The target is the molybdopterin synthase sulfur carrier subunit from Candidatus Marsarchaeota group 1.

Target sequence: MKVRVKYFARVKEETSLGEEEFELSSGEKLSELLQRVLQKHPSLKSILLDEKGELKKGYQLFKNGKNSLKDEVLSDGDVVAIIPPVAGG

Starting nanobody, numbered sequentially: QVQLVESGGGLVQAGGSLRLSCAASGSISNIIMVGWYRQAPGKQRELVATIFLGSLIDYADSVKGRFTISRDNAKNTVYLQMNSLKPEDTAVYYCRHLVDGPPGAREYWGQGTQVTVSS

Computed backbone of the complex, before any changes:
């Protein structure tokens, strides 16, 4: 199955991509997609993950325009967005 | 710099309709999401409806089938058509724009418009 990942702000700058497509196996979840992203773009580890290896506070994963509050299973054609923290203004 | 001005709120009887507008001043590019949120007395602000990346629409379960979000790009205006209003829809409604930009996203909120639904 194919899913698209949308990149913004510092993540977009680091990858030089606004979006990227990944080929996944059936039954893969958001956490596994994130690992694929980090494997392809290792420099994102320090941007996205804290010292415990968890997603930094302020980053959100959206699936199909909805904030994903749990590790959801992905489907063919899903759009996943890595939403950056809101910058202090 | 963006300013958001909501309008269209007011007092309406249950079963009635209102249309909220959120006009954005200035030029806006790189929109991640626009939407409407509401806050009832004593409750946390909750998502009502959003348009993500110009096309992916999400609604709170409590408003599906009754509310419709839309955007007029030429007027830089986001709308919320609210039909079949219920007393539990009473809240201050806030417009939000989330805009992409380094180093992070920029968040803009309007001042809010009161919607009161009488039984």
């Amino acid at each position: 199955m194919k899913v698209r990942v949308k990149y913004f702000a510092r993540v977009k700058e680091e990858t030089s991509l606004g979006e990227e497509e990944f080929e996944l196996s059936s039954g893969e979840k958001l956490s596994e997609l994130l690992q694929r992203v980090l494997q392809k773009h290792p420099s994102l580890k320090s941007i996205l993950l804290d010292e415990k290896g968890e997603l930094k506070k302020g980053y959100q994963l959206f699936k199909n325009g909805k904030n994903s509050l749990k590790d959801e299973v992905l489907s063919d054609g899903d759009v996943v967005a890595i939403i950056p923290p809101v910058a202090g203004g | 710099q963006v300013q958001l001005v909501e309008s269209g709120g007011g007092l309406v009887q249950a079963g009635g309709s209102l249309r909220l507008s959120c006009a954005a001043s200035g030029s806006i590019s790189n929109i991640i999401m626009v939407g409407w949120y509401r806050q009832a007395p004593g409750k946390q602000r909750e998502l009502v409806a959003t348009i993500f990346l110009g096309s992916l629409i999400d609604y709170a379960d409590s408003v599906k089938g009754r509310f419709t979000i839309s955007r007029d790009n030429a007027k830089n205006t986001v709308y919320l058509q609210m039909n079949s209003l219920k007393p539990e829809d009473t809240a201050v409604y806030y417009c939000r724009h989330l805009v992409d930009g380094p180093p992070g996203a920029r968040e803009y909120w309007g001042q809010g418009t009161q919607v009161t639904v009488s039984s």

All structures and binding effects described here are predicted by computation, not measured in experiments.

## Mutant 1

The binder's CDR2 changes from F to W at position 52, where the phenyl ring contacts target F62, G65, A81 and I83. The mutation is predicted to be strongly deleterious. No reliable binding mode emerges, perhaps because the indole is too large for this site.

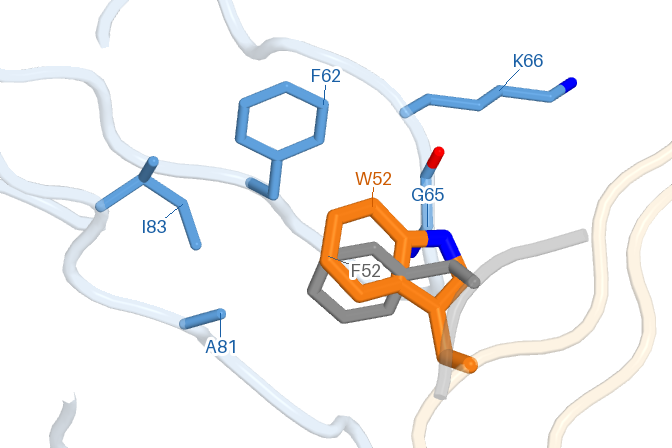
F to W at position 52 beside target F62, G65, A81 and I83, with the old side chain gray, the new one orange and target residues blue. Dashes in these pictures mark polar contacts in a single prediction; the description keeps to bonds found in a majority of the models.

## Mutant 2

This mutant combines L to M at position 53 (CDR2) with D to N at position 100 (CDR3). L53 lies against target K6 and F8, while D100 contacts target F8, hydrogen-bonds to the A9 backbone and forms a salt bridge with K12. Together they are predicted to be highly deleterious, leaving the complex poorly defined. Removing the charge opposite K12 is a plausible cause, though M53 may contribute.

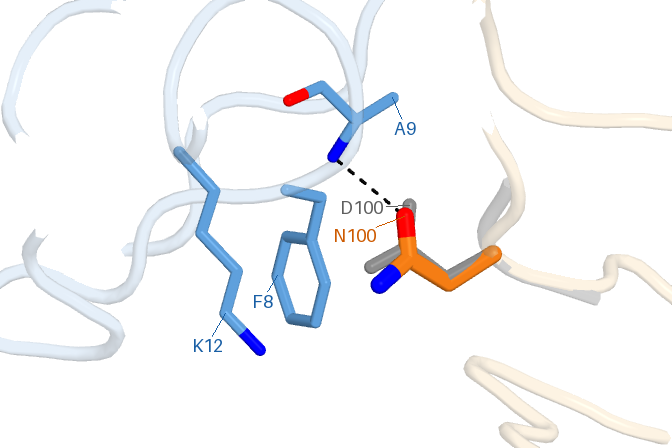
D to N at position 100, with target F8, A9 and K12.

## Mutant 3

CDR3 receives P to W at position 103 and E to I at position 107. P103 grazes target A9 and R10, and E107 rests against target V86. The predicted effect is neutral, so the starting design remains the current lead. W103 only brushes target A87 and I107 keeps the V86 contact, suggesting little net gain in packing.

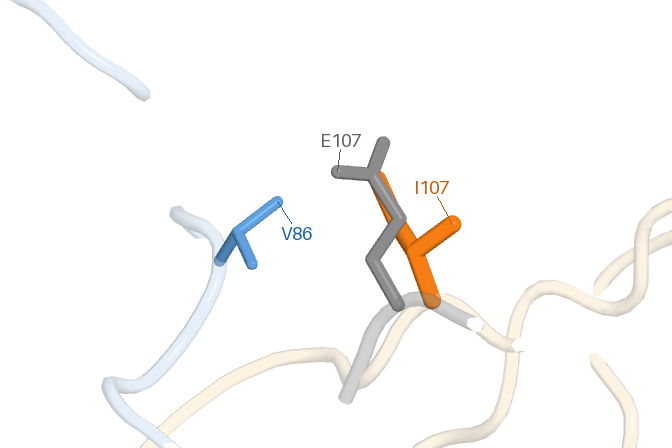
E to I at position 107, with target V86.

## Mutant 4

The mutations are D to E at position 58 (CDR2), which contacts target K66, and L to F at position 98 (CDR3), which lightly touches target I83 and V86. This pair is predicted to be severely deleterious. The binder cannot be placed reliably, and either larger side chain could be crowding the interface.

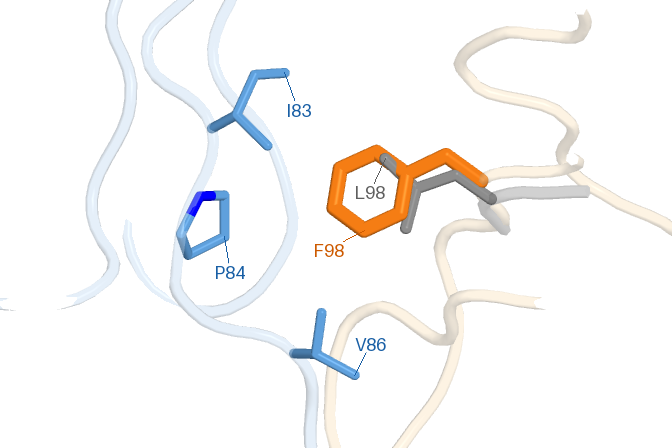
L to F at position 98, with target I83, P84 and V86.

## Mutant 5

D to M at position 100 replaces the carboxylate that engages target K12 and the A9 backbone. A strongly deleterious effect is predicted, with no well-defined complex. Methionine could plausibly cover target F8 but is a poor substitute in either polar interaction, which likely explains the loss.

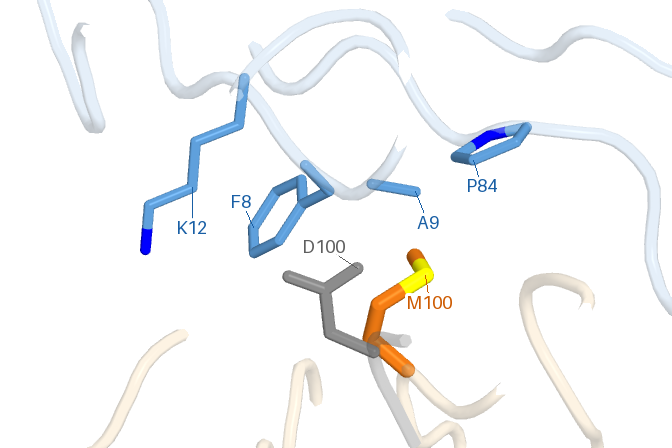
D to M at position 100, with target F8, A9, K12 and P84.

## Mutant 6

F to V at position 52 shrinks the side chain facing target F62, G65, A81 and I83. The mutation is predicted to be beneficial, and this mutant becomes the current lead. V52 retains F62 and G65 but no longer reaches A81 or I83, so the contacts do not explain the improvement.

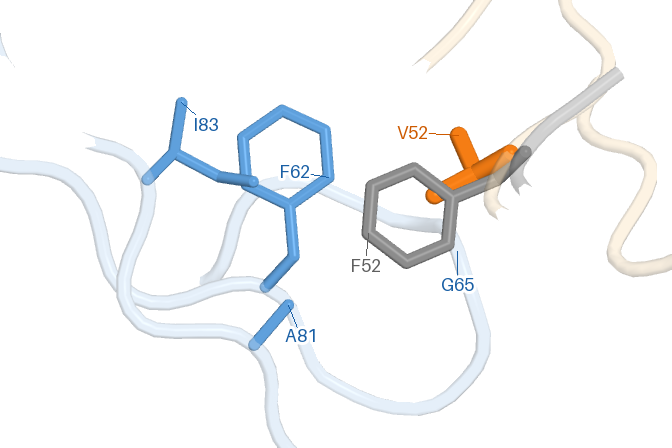
F to V at position 52, with target F62, G65, A81 and I83.

## Mutant 7

I to V at position 32 (CDR1) accompanies L to V at position 53. In the current lead, I32 contacts target F8 and P84, and L53 contacts target K6 and F8. The combination is predicted to be highly deleterious and yields no dependable binding mode. Shortening both may leave F8 too thinly covered in a binder that already has the small V52.

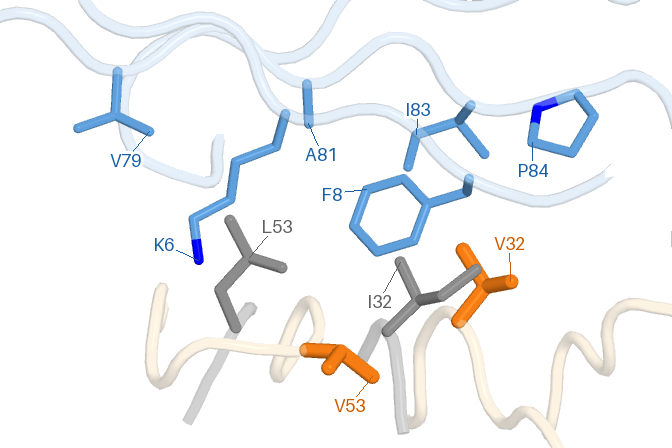
I to V at position 32 and L to V at position 53, with target K6, F8, I83 and P84.

## Mutant 8

D to Y at position 100 puts an aromatic ring in place of the acid that meets target F8, A9 and K12. It is predicted to be strongly deleterious. The binder's placement becomes uncertain, probably because a neutral phenol cannot reproduce the salt bridge.

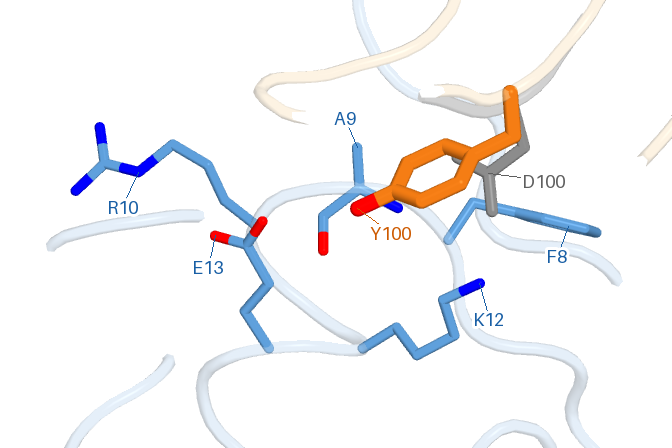
D to Y at position 100, overlaid on the earlier pose near target F8, A9 and K12.

## Mutant 9

V to F at position 52 is paired with D to Y at position 58. V52 touches target F62 and G65, and D58 touches target K66. The predicted outcome is severely deleterious, without a credible complex. Since this mutant differs from the starting design only by Y58, added bulk or lost negative charge beside K66 is the likely problem.

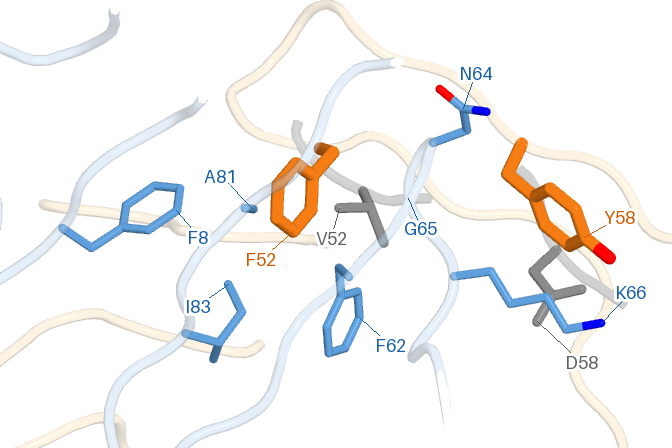
V to F at position 52 and D to Y at position 58, with target F62, G65 and K66.

## Mutant 10

Here L to I at position 56 (CDR2) joins D to Y at position 100. L56 lies along target N64, G65 and V79, and D100 engages target F8, A9 and K12. These mutations are predicted to be highly deleterious, and the binding mode is unresolved. Y100 alone did the same in mutant 8, so little can be inferred about I56.

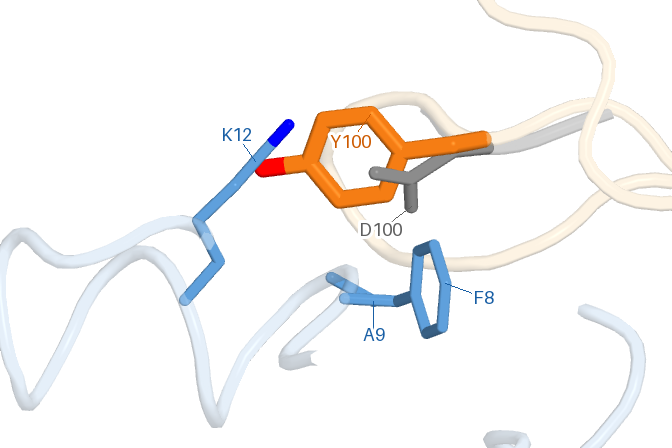
D to Y at position 100, superimposed on the earlier pose with target F8, A9 and K12.

## Mutant 11

The binder takes I to F at position 32, next to target F8 and P84, and A to R at position 105 (CDR3), whose backbone hydrogen-bonds to those of target P85 and A87. A strongly deleterious effect is predicted. No reliable complex is modelled; the ring may crowd F8, or the charged arginine may suit its nonpolar surroundings poorly.

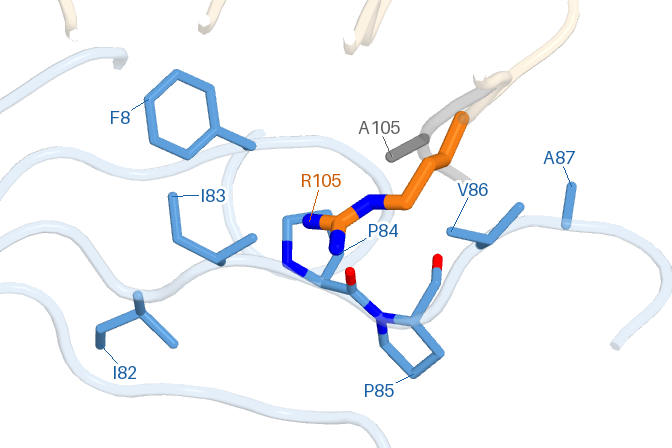
A to R at position 105, overlaid on the earlier pose with target F8 and I82 through A87.

## Mutant 12

Adjacent CDR3 residues change, G to W at position 104 and A to M at position 105. G104 skims target A9, P85 and A87, while A105 pairs through its backbone with P85 and A87. The pair is predicted to be beneficial and is carried forward in the current lead.

W104 now rests on P85 and A87. M105 keeps the backbone bonds and adds contacts with target F8, I83, P84, P85 and V86. Nearby, binder P102 meets target A9, and binder P103 gains a backbone hydrogen bond with target R10. Burial of more nonpolar surface probably helps, although the two contributions cannot be separated.

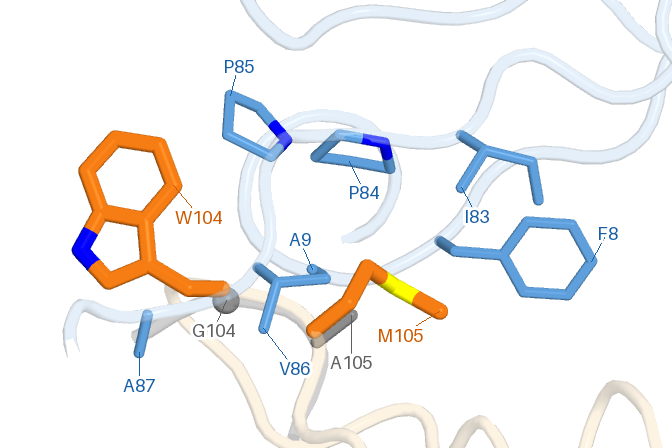
G to W at position 104 and A to M at position 105, with target F8, A9 and I83 through A87.

## Mutant 13

E to I at position 107, beside target V86, is now made alone. It is predicted to be severely deleterious. I107 still touches V86, so the contacts offer no explanation. Given the neutral result of mutant 3, the effect may depend on the surrounding sequence.

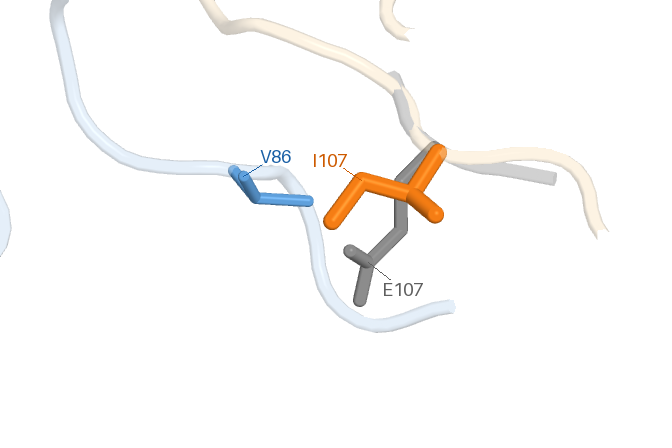
E to I at position 107, next to target V86.

## Mutant 14

V to I at position 52 lengthens the side chain touching target F62 and G65. The mutation is predicted to be deleterious. I52 has the same partners, and the reason is unclear, as size alone does not account for the results at this position.

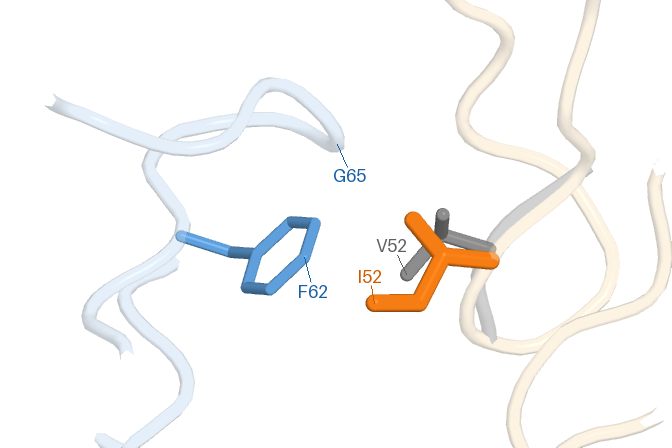
V to I at position 52, with target F62 and G65.

## Mutant 15

This mutant carries V to F at position 52 and P to Y at position 103. V52 contacts target F62 and G65, and P103 shares a backbone hydrogen bond with target R10. The predicted effect is beneficial, and both mutations enter the current lead.

F52 regains target A81 and I83. Y103 keeps the backbone bond, lies against R10 and adds another hydrogen bond to it, while binder P102 loses target A9 and E13. Tyrosine suits arginine by offering both a flat ring and a hydroxyl. That may drive the gain, since F52 was less favorable than V52 earlier, but neither mutation is isolated here.

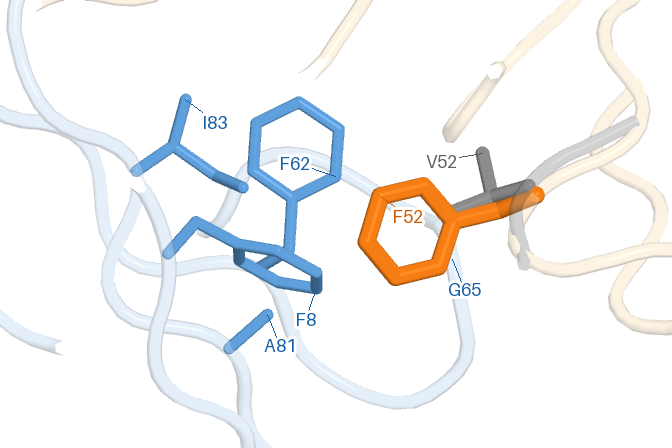
V to F at position 52, with target F8, F62, G65, A81 and I83.

## Mutant 16

I to V at position 32 is combined with L to G at position 53. Both original residues touch target F8, and L53 also touches K6. The mutations are predicted to be neutral and are not retained. V32 keeps F8, G53 makes no persistent contact, and binder F52 now reaches F8. That compensation, perhaps helped by the remodelled CDR3, may explain the contrast with mutant 7.

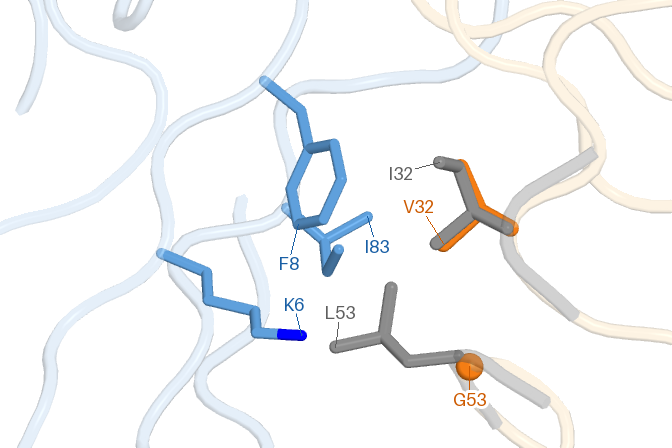
I to V at position 32 and L to G at position 53, with target K6, F8 and I83.

## Mutant 17

D to Y at position 100 and Y to K at position 103 alter the residues engaging target F8, A9 and K12, and target R10, respectively. Together they are predicted to be deleterious.

The complex persists this time, with Y100 touching F8 and hydrogen-bonding to K12, but the salt bridge and A9 bond are gone. K103 keeps only the backbone bond to R10, and binder W104 and M105 lose target R10 and F8, respectively. Weaker polar anchoring and a positive charge near R10 could both contribute.

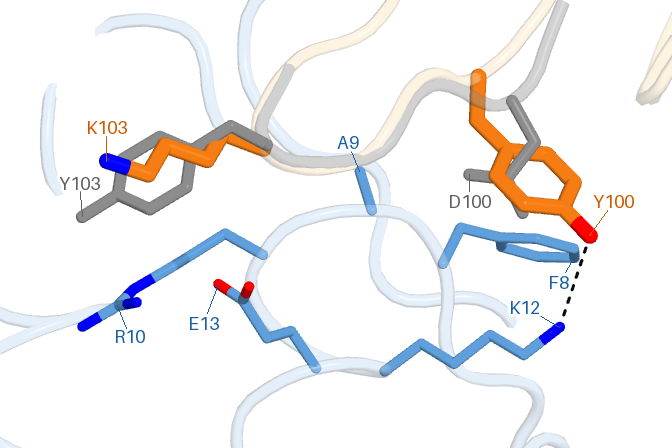
D to Y at position 100 and Y to K at position 103, with target F8, A9, R10 and K12.

## Mutant 18

The mutations are I to L at position 32, which contacts target F8, and Y to W at position 103, which lies against and hydrogen-bonds to target R10. A deleterious effect is predicted.

L32 keeps F8 and adds target I83, while W103 retains the packing and backbone bond but loses the additional hydrogen bond. Binder M33, F52 and L53 lose target F62, I83 and F8, respectively. Either the missing hydroxyl or disturbed hydrophobic packing could be responsible.

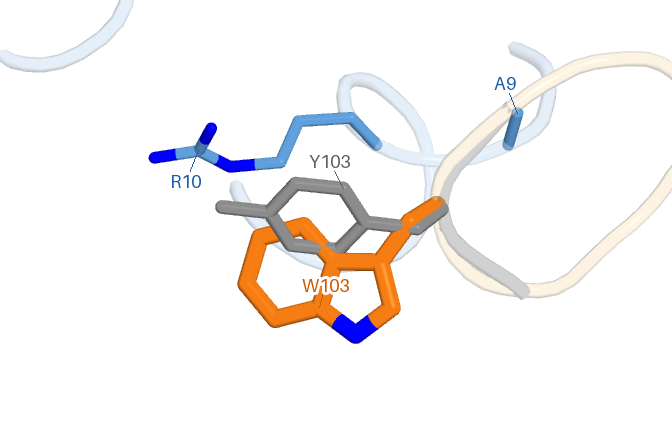
Y to W at position 103, with target A9 and R10.

## Mutant 19

I to L at position 57 changes a CDR2 residue with no lasting target contact. It is predicted to be neutral and is not kept. L57 merely brushes target N64, consistent with a peripheral position.

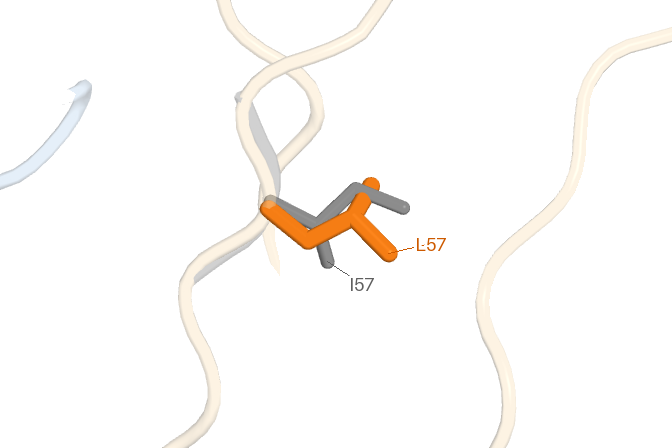
I to L at position 57, with no target residue close enough to be drawn.

## Final design and target preferences

Mutant 15 is the best design overall. It has a confidently modelled interface and is predicted to be far better than the start, from which it differs by Y103, W104 and M105.

Final sequence: QVQLVESGGGLVQAGGSLRLSCAASGSISNIIMVGWYRQAPGKQRELVATIFLGSLIDYADSVKGRFTISRDNAKNTVYLQMNSLKPEDTAVYYCRHLVDGPYWMREYWGQGTQVTVSS

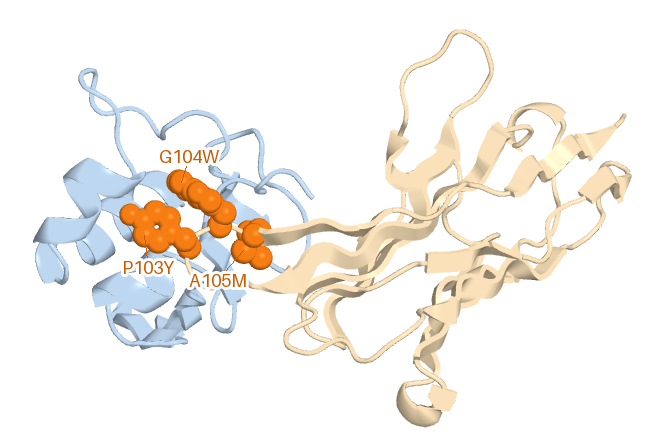
The final complex, with the target pale blue, the binder pale orange and side chains that differ from the start as orange spheres.

The predictions favor hydrophobic coverage of target F8, F62 and A81 through A87. Binder I32, M33, F52, L53 and L56 supply much of this and cover neighboring residues. Position 52 accommodates F or V depending on context, and L53 appears dispensable when F52 covers F8. In CDR3, large nonpolar residues at 104 and 105 are favored together, with the backbone bonds from 105 to target P85 and A87 preserved.

At the target's basic residues, the predictions favor D100 opposite K12, D58 beside K66, and an aromatic hydrogen-bonding residue, Y103, against R10. They argue against replacing either aspartate, placing W or I at 52, or introducing I at 107 in the remodelled CDR3. F32, F98 and R105 also warrant caution, although each appears only in a deleterious pair.